# A helical minibinder against a staphylococcal fructose transporter

The target is the PTS system fructose-specific transporter subunit IIABC from Staphylococcus, possibly just one domain of it: MRVTELLTKDTIAMDLMANDKNGVIDELVNQLDKAGKLSDVASFKEAIHNRESQSTTGIGEGIAIPHAKVAAVKSPAIAFGKSKAGVDYQSLDMQPAHLFFMIAAPRRWRPNTSRCFS

The starting binder is a 92-residue minibinder with three helices: QSKEEKKEKKEILKEIEELTKKAEEGLKAIKKLIKKIDDKGDSEFLEDIIDELIESLRDTFKELAKSKNFKKELKEFKEFLKAFVEFLESIQ

Here is the predicted structure of the unmutated complex.
């Protein structure tokens, strides 16, 4: 598939404006919505928050990977964001998060195994 | 078609190949970090998406390398890769 089905320049935010965890999530969800990837923005955002409430996706080393695999996603997509100042994401290493990889997929999404036979 | 177009295409493709290698290196580093999330099956889904992104970069490069309408699409792909590599190098 073409890379633009997963990621475009418009879903790479090099200067996130948010100062907190909820604000970062809002900005990244908005990027995916503007890219036409979400059928239900509120439902996807709720799924992100529900996942974060189980355990942080702030995995350390300045990185967080908010994600959801839900029916509100039309097709797989990634939004990237950078916060120069960093945001308290309650990360595992107690350091701010600067780089964000929001990963969205439909509930029944599977990788394209047909590439193995091309 | 012209000698100048062939040279321009070759130069852009070389730049794209180098950027693609850097992007793949950064994405592989992300895959290693993703394993830290996983006691719940999340990492398999996330790694699969990253693998799909890596394969889509390779597919896009192969497709555009064969394209006769190269100028716009190759320049757009190069600019995307420059932005993406800039982002990924912040990780490393």

The site centres on hydrophobic strand residues of the target, including Ile78, Phe80, Phe101 and Ile103. Around them lie the target's N-terminal stretch (Met1 to Met14), a polar patch at Arg51 and His67, and loops carrying Ile59, Ile65 and Trp109. Binder helices 2 and 3 cover most of this surface, while helix 1 meets the Ile59 loop.

All structures and outcomes here are computed predictions rather than measurements, and real binding may differ. Each step makes one or more swaps in the template, the best design so far, and they carry forward only if predicted binding improves.

## The Ile59 loop and the face under helix 2

Step 1 combines I34Y and E63D. Binder Ile34 rests on target Ile65, and binder Glu63 forms a salt bridge with target Arg2. The predicted verdict on binding: worsened. Tyr34 reaches target Ile59 as well as Ile65, but Asp63 has no lasting partner, and the bridge from binder Lys36 to target Glu61 also goes. Aspartate may be too short to reach the arginine, though either swap could be responsible.

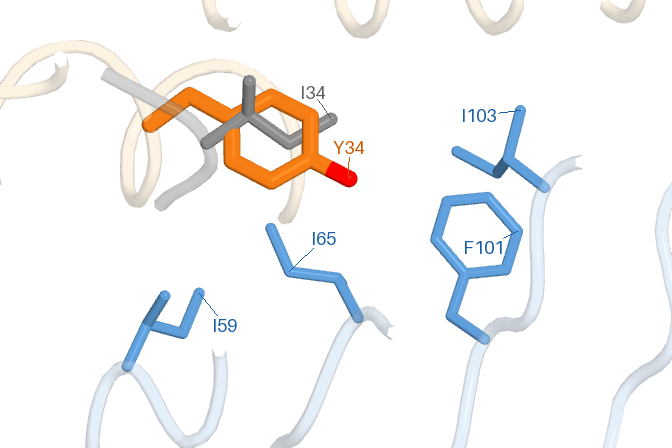
I34Y beside target Ile59 and Ile65, with the old side chain gray, the new one orange and target residues blue. Here and below, any dashes link polar atoms that lie close in one sampled model; only those that persist from model to model count as bonds in the text.

Step 2 makes L33H in helix 1, where the leucine only grazes target Ile59, Glu61 and Ile63. After this swap, the binder is predicted to hold on about as tightly as the template does. His33 settles against those same residues, while binder Ile91 leaves target Ile63, so gain and loss may cancel.

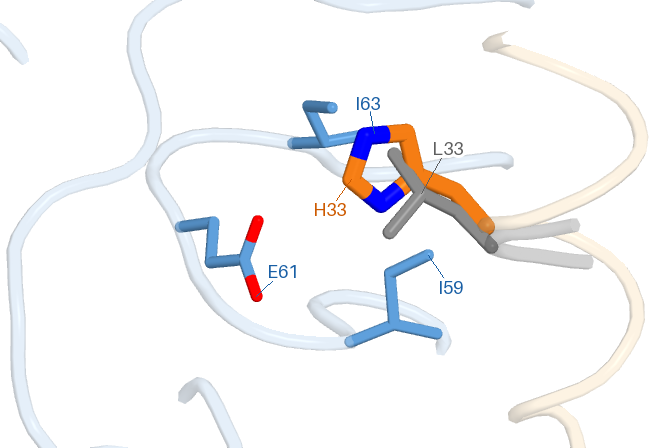
L33H with target Ile59, Glu61 and Ile63.

Step 3 pairs L53I with E55N in helix 2. Binder Leu53 sits among target Leu6, Leu7, Ile78 and Phe80, whereas Glu55 has no regular partner. For this variant, the modelled interface binds worse. Ile53 loses target Leu7 and Phe80, and Asn55 picks up target Arg115. Isoleucine branches closer to the backbone than leucine and probably fills this hydrophobic patch less well, although it is not tested alone.

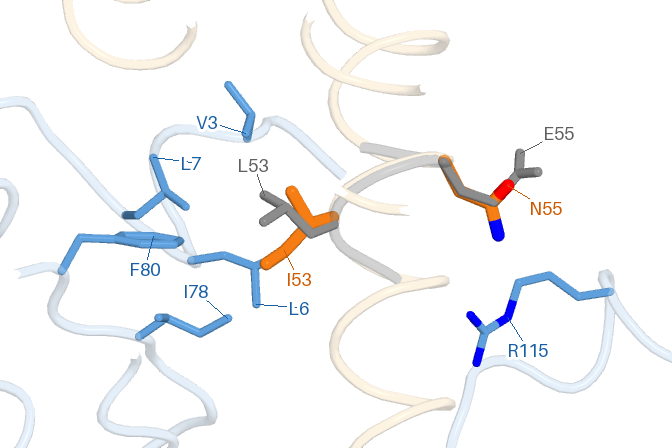
L53I and E55N with target Leu6, Leu7, Ile78, Phe80 and Arg115.

Step 4 is F45M, replacing a helix 2 ring that lies against target His67, Lys69, Ile103 and Ala105. The computed verdict on binding: steady. Met45 keeps only target Lys69 from that group but adds Trp109. A flexible hydrophobic chain seems able to find comparable packing nearby.

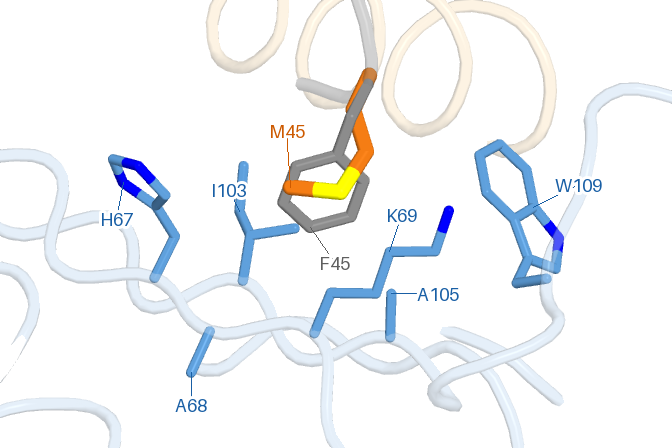
F45M among target His67, Lys69, Ile103, Ala105 and Trp109.

Step 5 brings L33F, E55Q and S56R. Binder Leu33 skims the target's Ile59 loop, Glu55 is unengaged, and Ser56 touches target Met1 and Val3. After these swaps, the expected grip is about as tight as the template's. Phe33 lies against the loop and Arg56 extends to target Arg2 and Leu6, but binder Asp59 loses its hydrogen bond to the backbone of target Met1. That loss may offset the added packing, and the starting design remains the template.

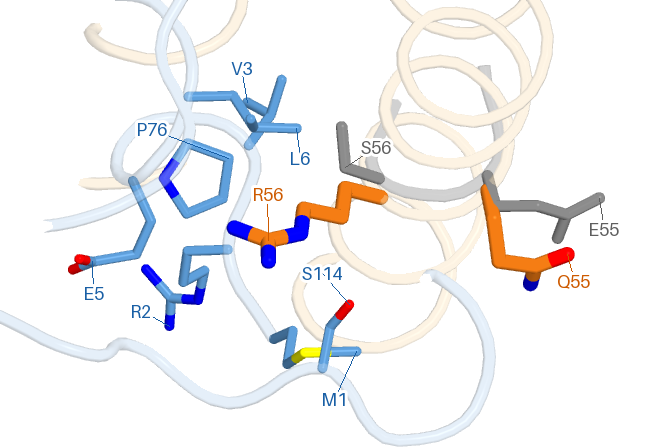
S56R and E55Q with target Met1, Arg2, Val3, Leu6 and Ser114.

## The hydrophobic strands

Step 6 combines I49M in helix 2 with F87I and S90Q in helix 3. Binder Ile49 touches target Ile78, Ile103 and Trp109; Phe87 spans target Met14, Phe80, Gly81, Lys82, Leu99 and Phe101; and Ser90 hydrogen-bonds to target Lys82. For this variant, the interface is predicted to bind better, and it becomes the template. Met49 additionally reaches target Pro76 and Ala77, and Gln90 keeps the hydrogen bond while lying along the lysine. Ile87 retains only target Met14, Phe80 and Leu99. The longer chains at 49 and 90 plausibly outweigh that loss, but the credit cannot be divided.

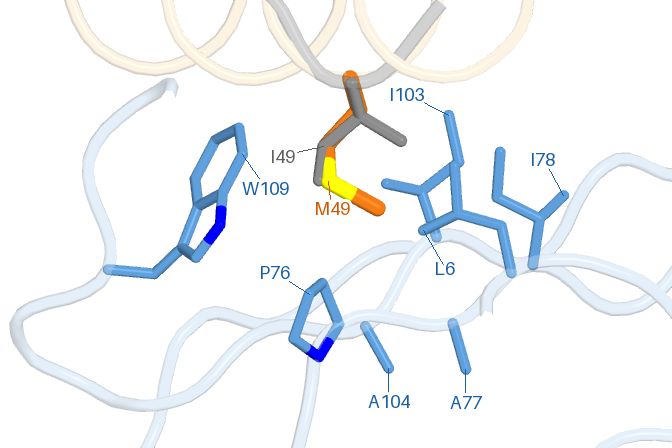
I49M with target Pro76, Ala77, Ile78, Ile103 and Trp109.

Step 7 makes F80L and I87F in helix 3. The binder's own Phe80 contacts target Val3, Leu7 and Ile12, and Ile87 contacts target Met14, Phe80 and Leu99. The predicted verdict on binding: improved, so both swaps carry forward. Leu80 shifts to target Thr8 and Lys9, and the restored Phe87 regains target Gly81, Lys82 and Phe101. A broad ring probably covers these strands better than isoleucine, though binder Leu80 may contribute too.

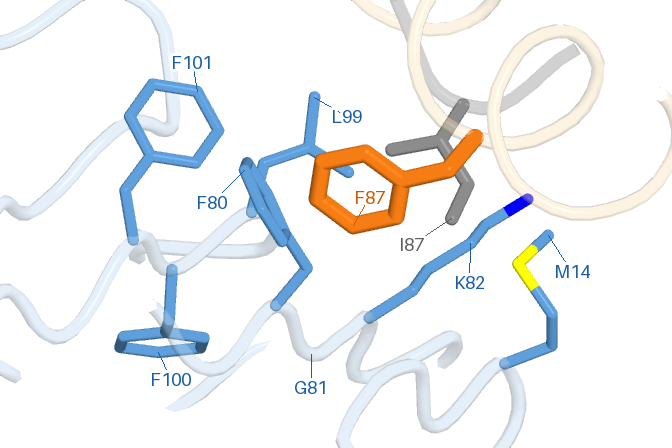
I87F with target Met14, Phe80, Gly81, Lys82, Leu99 and Phe101.

Step 8 is M49W, where the methionine lies among target Pro76, Ala77, Ile78, Ile103 and Trp109. After this swap, the binder is expected to hold on more loosely than the template does. Trp49 keeps those neighbours and adds target Leu6, but binder Glu52 loses that same leucine and binder Leu53 leaves target Phe80. The rigid, bulky indole may disturb how the rest of helix 2 sits.

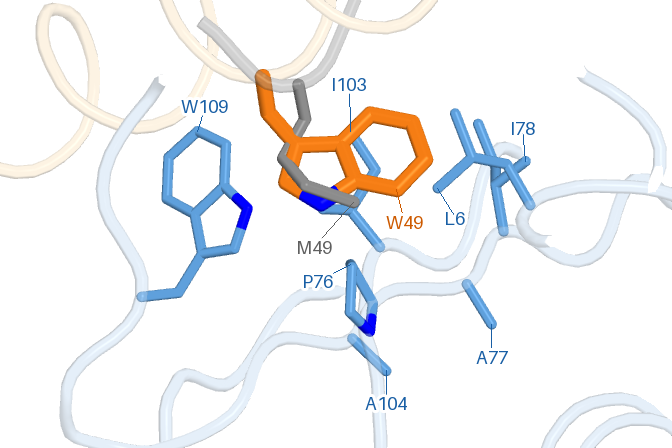
M49W with target Leu6, Pro76, Ile78, Ile103 and Trp109.

Step 9 tries E55N alone, with binder Glu55 now touching target Thr113. For this variant, the modelled interface binds no differently. Asn55 has no persistent contact, suggesting that the position matters little and that L53I was the likelier cause of the decline in step 3.

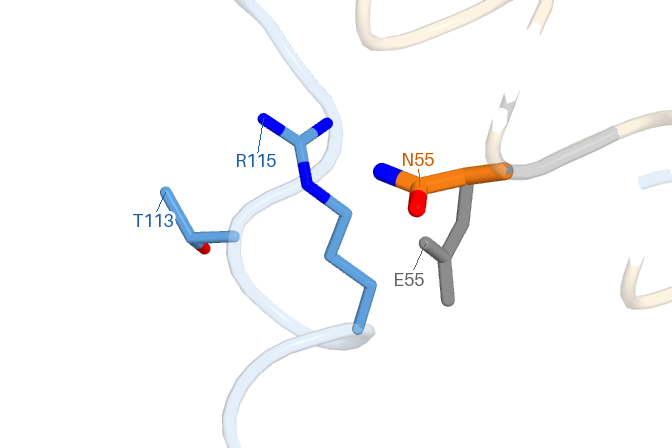
E55N near target Thr113 and Arg115.

Step 10 combines E52M, F84D and F87M. Binder Glu52 touches target Met1, Leu6 and Trp109 and hydrogen-bonds to target Asn112. Binder Phe84 rests on target Leu7, Ile12 and Phe80, and Phe87 covers its strand patch. The computed verdict on binding: steady. Met52 trades target Asn112 for Pro76, Asp84 scarcely reaches the target, and Met87 gives up target Leu99 and Phe101. New packing by binder Ile34, Ile50 and Leu80 may compensate.

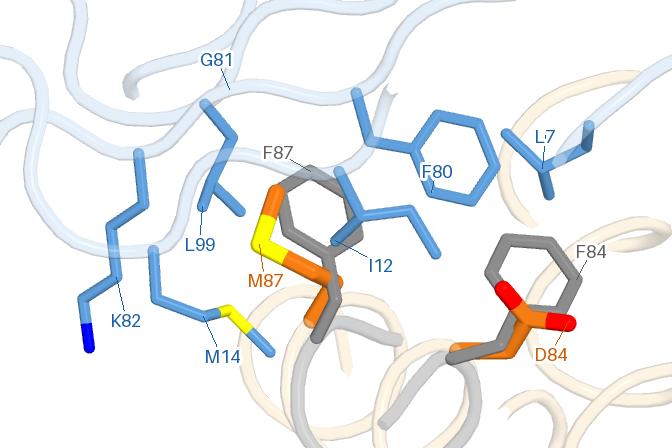
F87M and F84D with target Leu7, Ile12, Met14, Phe80 and Lys82.

Step 11 makes D38T, E63K and F87V. Binder Asp38, in a loop, forms a salt bridge with target Arg51 and a hydrogen bond with target Ser55. Binder Glu63 pairs with target Arg2, and Phe87 lies across the strands. After these swaps, the predicted hold is looser than the template's. Thr38 and Lys63 find no stable partners, and Val87 keeps only target Met14 and Phe80. Lost charge pairing and reduced hydrophobic cover are both plausible causes.

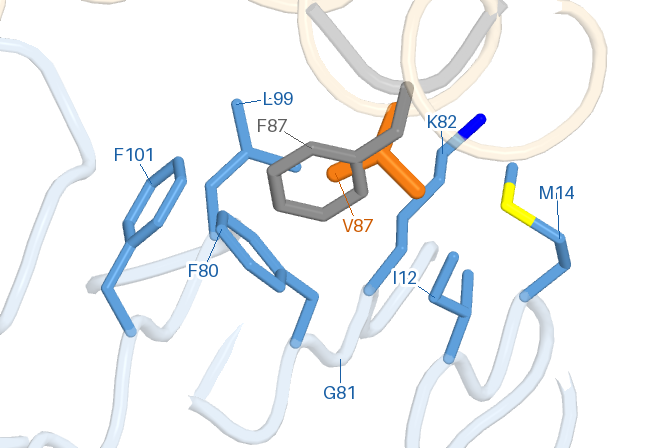
F87V with target Met14, Phe80, Lys82, Leu99 and Phe101.

## The Arg115 edge and the Leu7 patch

Step 12 is E44R, reversing the charge of a helix 2 residue that just brushes target Arg115. For this variant, the interface is expected to bind no differently. Arg44 makes no sustained contact, and the glutamate apparently contributed little.

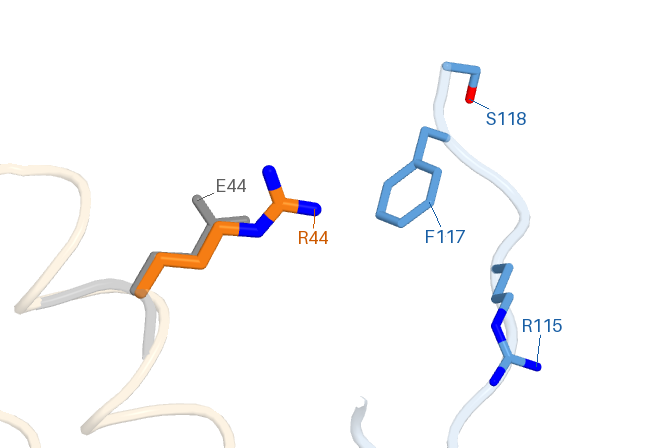
E44R near target Arg115, Phe117 and Ser118.

Step 13 introduces E44Y and E47W. Binder Glu44 is at the fringe of target Arg115, and binder Glu47 has no consistent partner. The predicted verdict on binding: steady. Neither ring settles on the target, presumably because these positions lie outside the contact face, where a large hydrophobic group has nothing to cover.

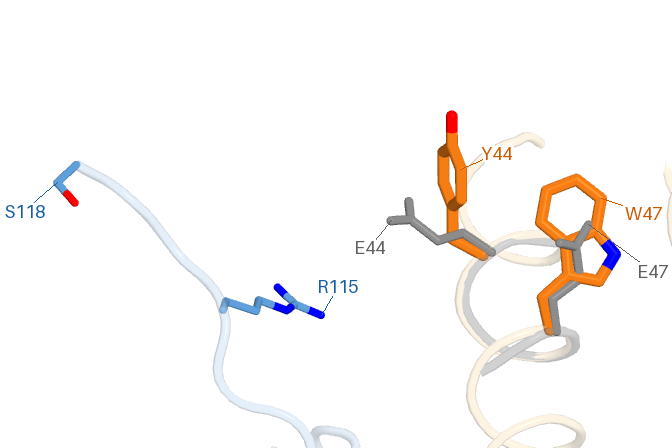
E44Y and E47W with target Arg115 and Ser118.

Step 14 makes F84A in helix 3, where the ring presses on target Leu7, Ile12 and Phe80. After this swap, the binder is predicted to hold on more tightly than the template does, and takes its place. Ala84 hardly meets those residues, but salt bridges appear from binder Glu52 to target Arg115 and from binder Glu79 to target Lys9. Binder Ile34 regains target Ile65, while some other packing lapses, including binder Leu53 on target Phe80. Removing the ring may let the helices seat more favorably overall, so a side chain in contact is not necessarily helping.

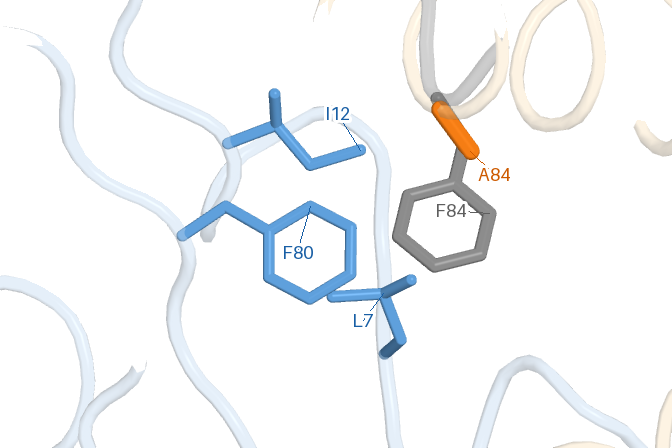
F84A with target Leu7, Ile12 and Phe80.

Step 15 is E55D, shortening a binder side chain that now leans on target Arg115. For this variant, computed binding is essentially unchanged. Asp55 only grazes target Thr113, and binder Glu52 loses its bridge to target Arg115. That bridge alone is therefore unlikely to explain the gain in step 14.

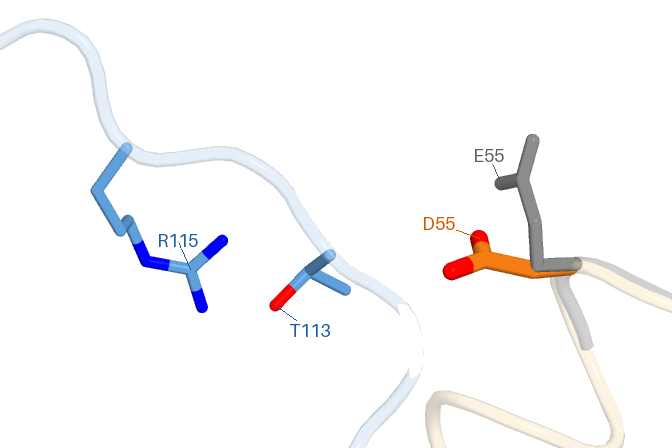
E55D near target Thr113 and Arg115.

## Around His67, Trp109 and the target's N-terminus

Step 16 pairs D42Q and T60F, toward opposite ends of helix 2. Binder Asp42 forms a salt bridge with target Arg51 and a hydrogen bond with target His67, while binder Thr60 hydrogen-bonds to the backbone of target Val3. The predicted verdict on binding: greatly worsened. Gln42 still touches target Arg51 and bonds to target Gln54, but loses both original polar links. Phe60 lies on target Met1 and Val3 with no hydroxyl to offer, and binder Asp59 loses its backbone bond to target Met1. These polar contacts probably pin the helix at both ends, though the swaps' separate effects are unknown.

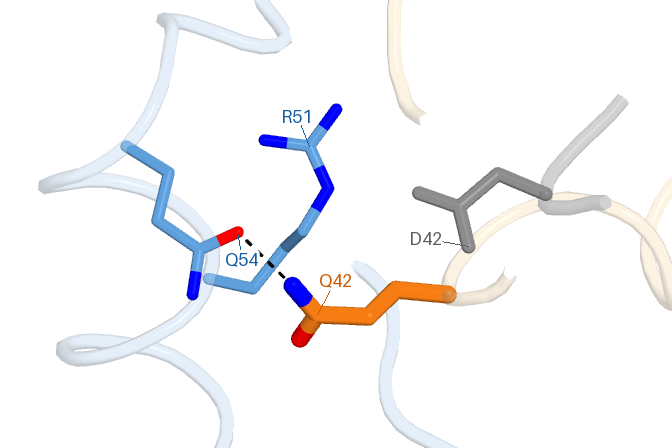
D42Q with target Arg51 and Gln54, the old binder laid onto the new pose.

Step 17 makes E73D and E79K in helix 3, where the glutamates form salt bridges with target Arg2 and Lys9, respectively. After these swaps, the binder is expected to hold on about as tightly as the template does. Both bridges disappear, with Lys79 remaining only at the fringe of target Lys9. Such peripheral pairs may be worth little because water competes for the charges.

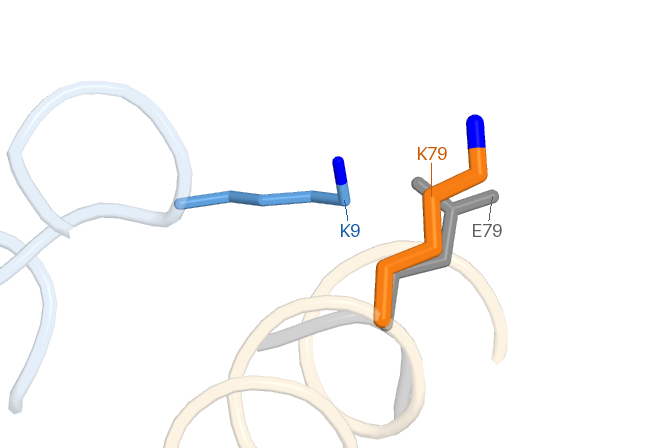
E79K beside target Lys9.

Step 18 combines M49I and L80M. Binder Met49 contacts target Pro76, Ile78, Ile103 and Trp109, and binder Leu80 now contacts target Val3, Leu7 and Thr8. For this variant, the modelled interface binds worse. Ile49 falls short of target Pro76, and Met80 loses target Leu7. Together with steps 6 and 8, this suggests that position 49 suits a long, slender chain, although L80M may share the blame.

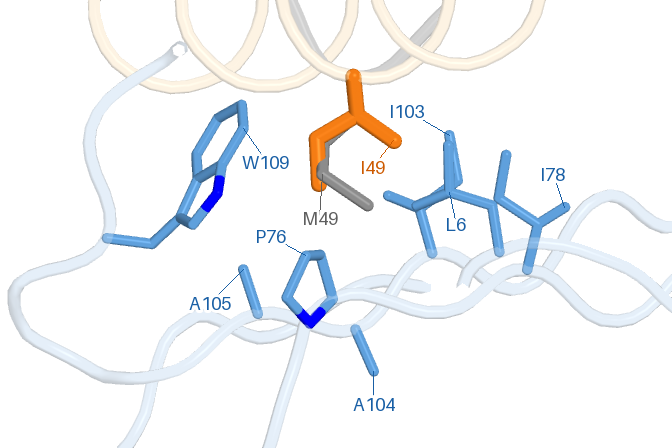
M49I with target Pro76, Ile78, Ile103 and Trp109.

Step 19 is F45Y, adding a hydroxyl to the binder ring that touches target His67, Lys69, Ile103, Ala105 and Trp109. The computed verdict on binding: steady. Tyr45 hydrogen-bonds to the backbone of target Ala68 and Lys69 but leaves target Ile103 and Trp109, apparently an even exchange of packing for polar bonds.

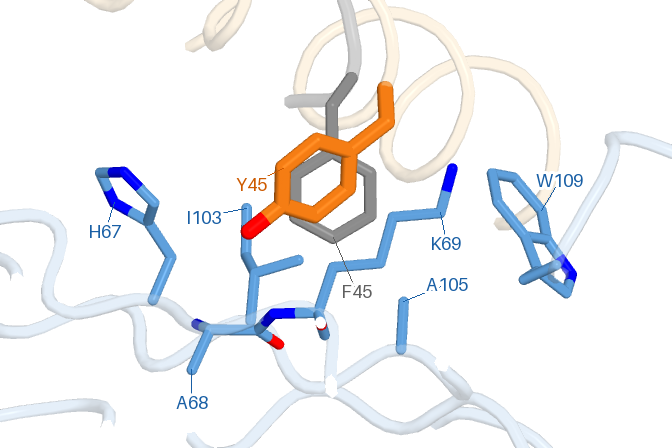
F45Y with target His67, Ala68, Lys69, Ile103 and Trp109.

## The whole interface

The best design overall is the template from step 14, carrying I49M, F80L, F84A and S90Q: QSKEEKKEKKEILKEIEELTKKAEEGLKAIKKLIKKIDDKGDSEFLEDMIDELIESLRDTFKELAKSKNFKKELKEFKELLKAAVEFLEQIQ

It is predicted to bind far better than the starting design, and its interface is modelled with confidence.

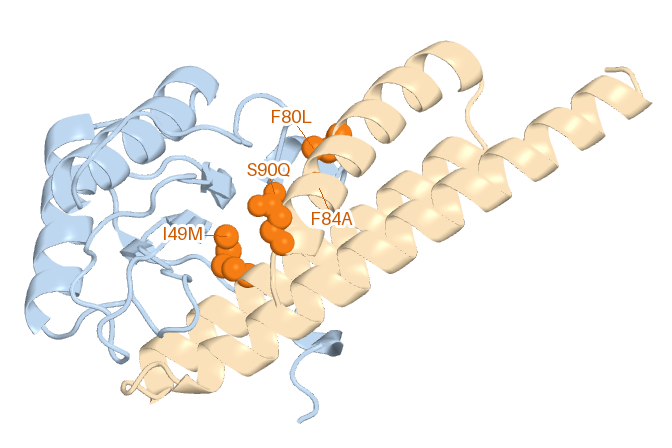
The final complex, with the target pale blue, the binder pale orange and side chains that differ from the start as orange spheres.

The predictions favor a hydrophobic centre with carefully sized side chains. On the binder, that means methionine at 49 reaching toward target Pro76, leucine at 53 against target Leu6, Leu7 and Ile78, and a small alanine at 84. Phenylalanine at 87 gives the widest cover of the strands, and Leu80 and Gln90 complete the helix 3 face. Only the benefit of Ala84 is isolated by a single swap; the other gains come from combinations.

Around that centre, the predictions favor keeping binder Asp42 against target Arg51 and His67, and binder Asp59 and Thr60 against the target's N-terminal backbone. Binder position 45 accepts phenylalanine, methionine or tyrosine, while 33, 44, 47, 55, 73 and 79 tolerate swaps without predicted gain.

The predictions argue against tryptophan at 49 and, most strongly, against replacing Asp42 and Thr60 together. With less certainty, because other swaps accompany them, they also disfavor isoleucine at 49 or 53, valine at 87, tyrosine at 34, and replacing binder Asp38 or Glu63, which can pair with the target's arginines.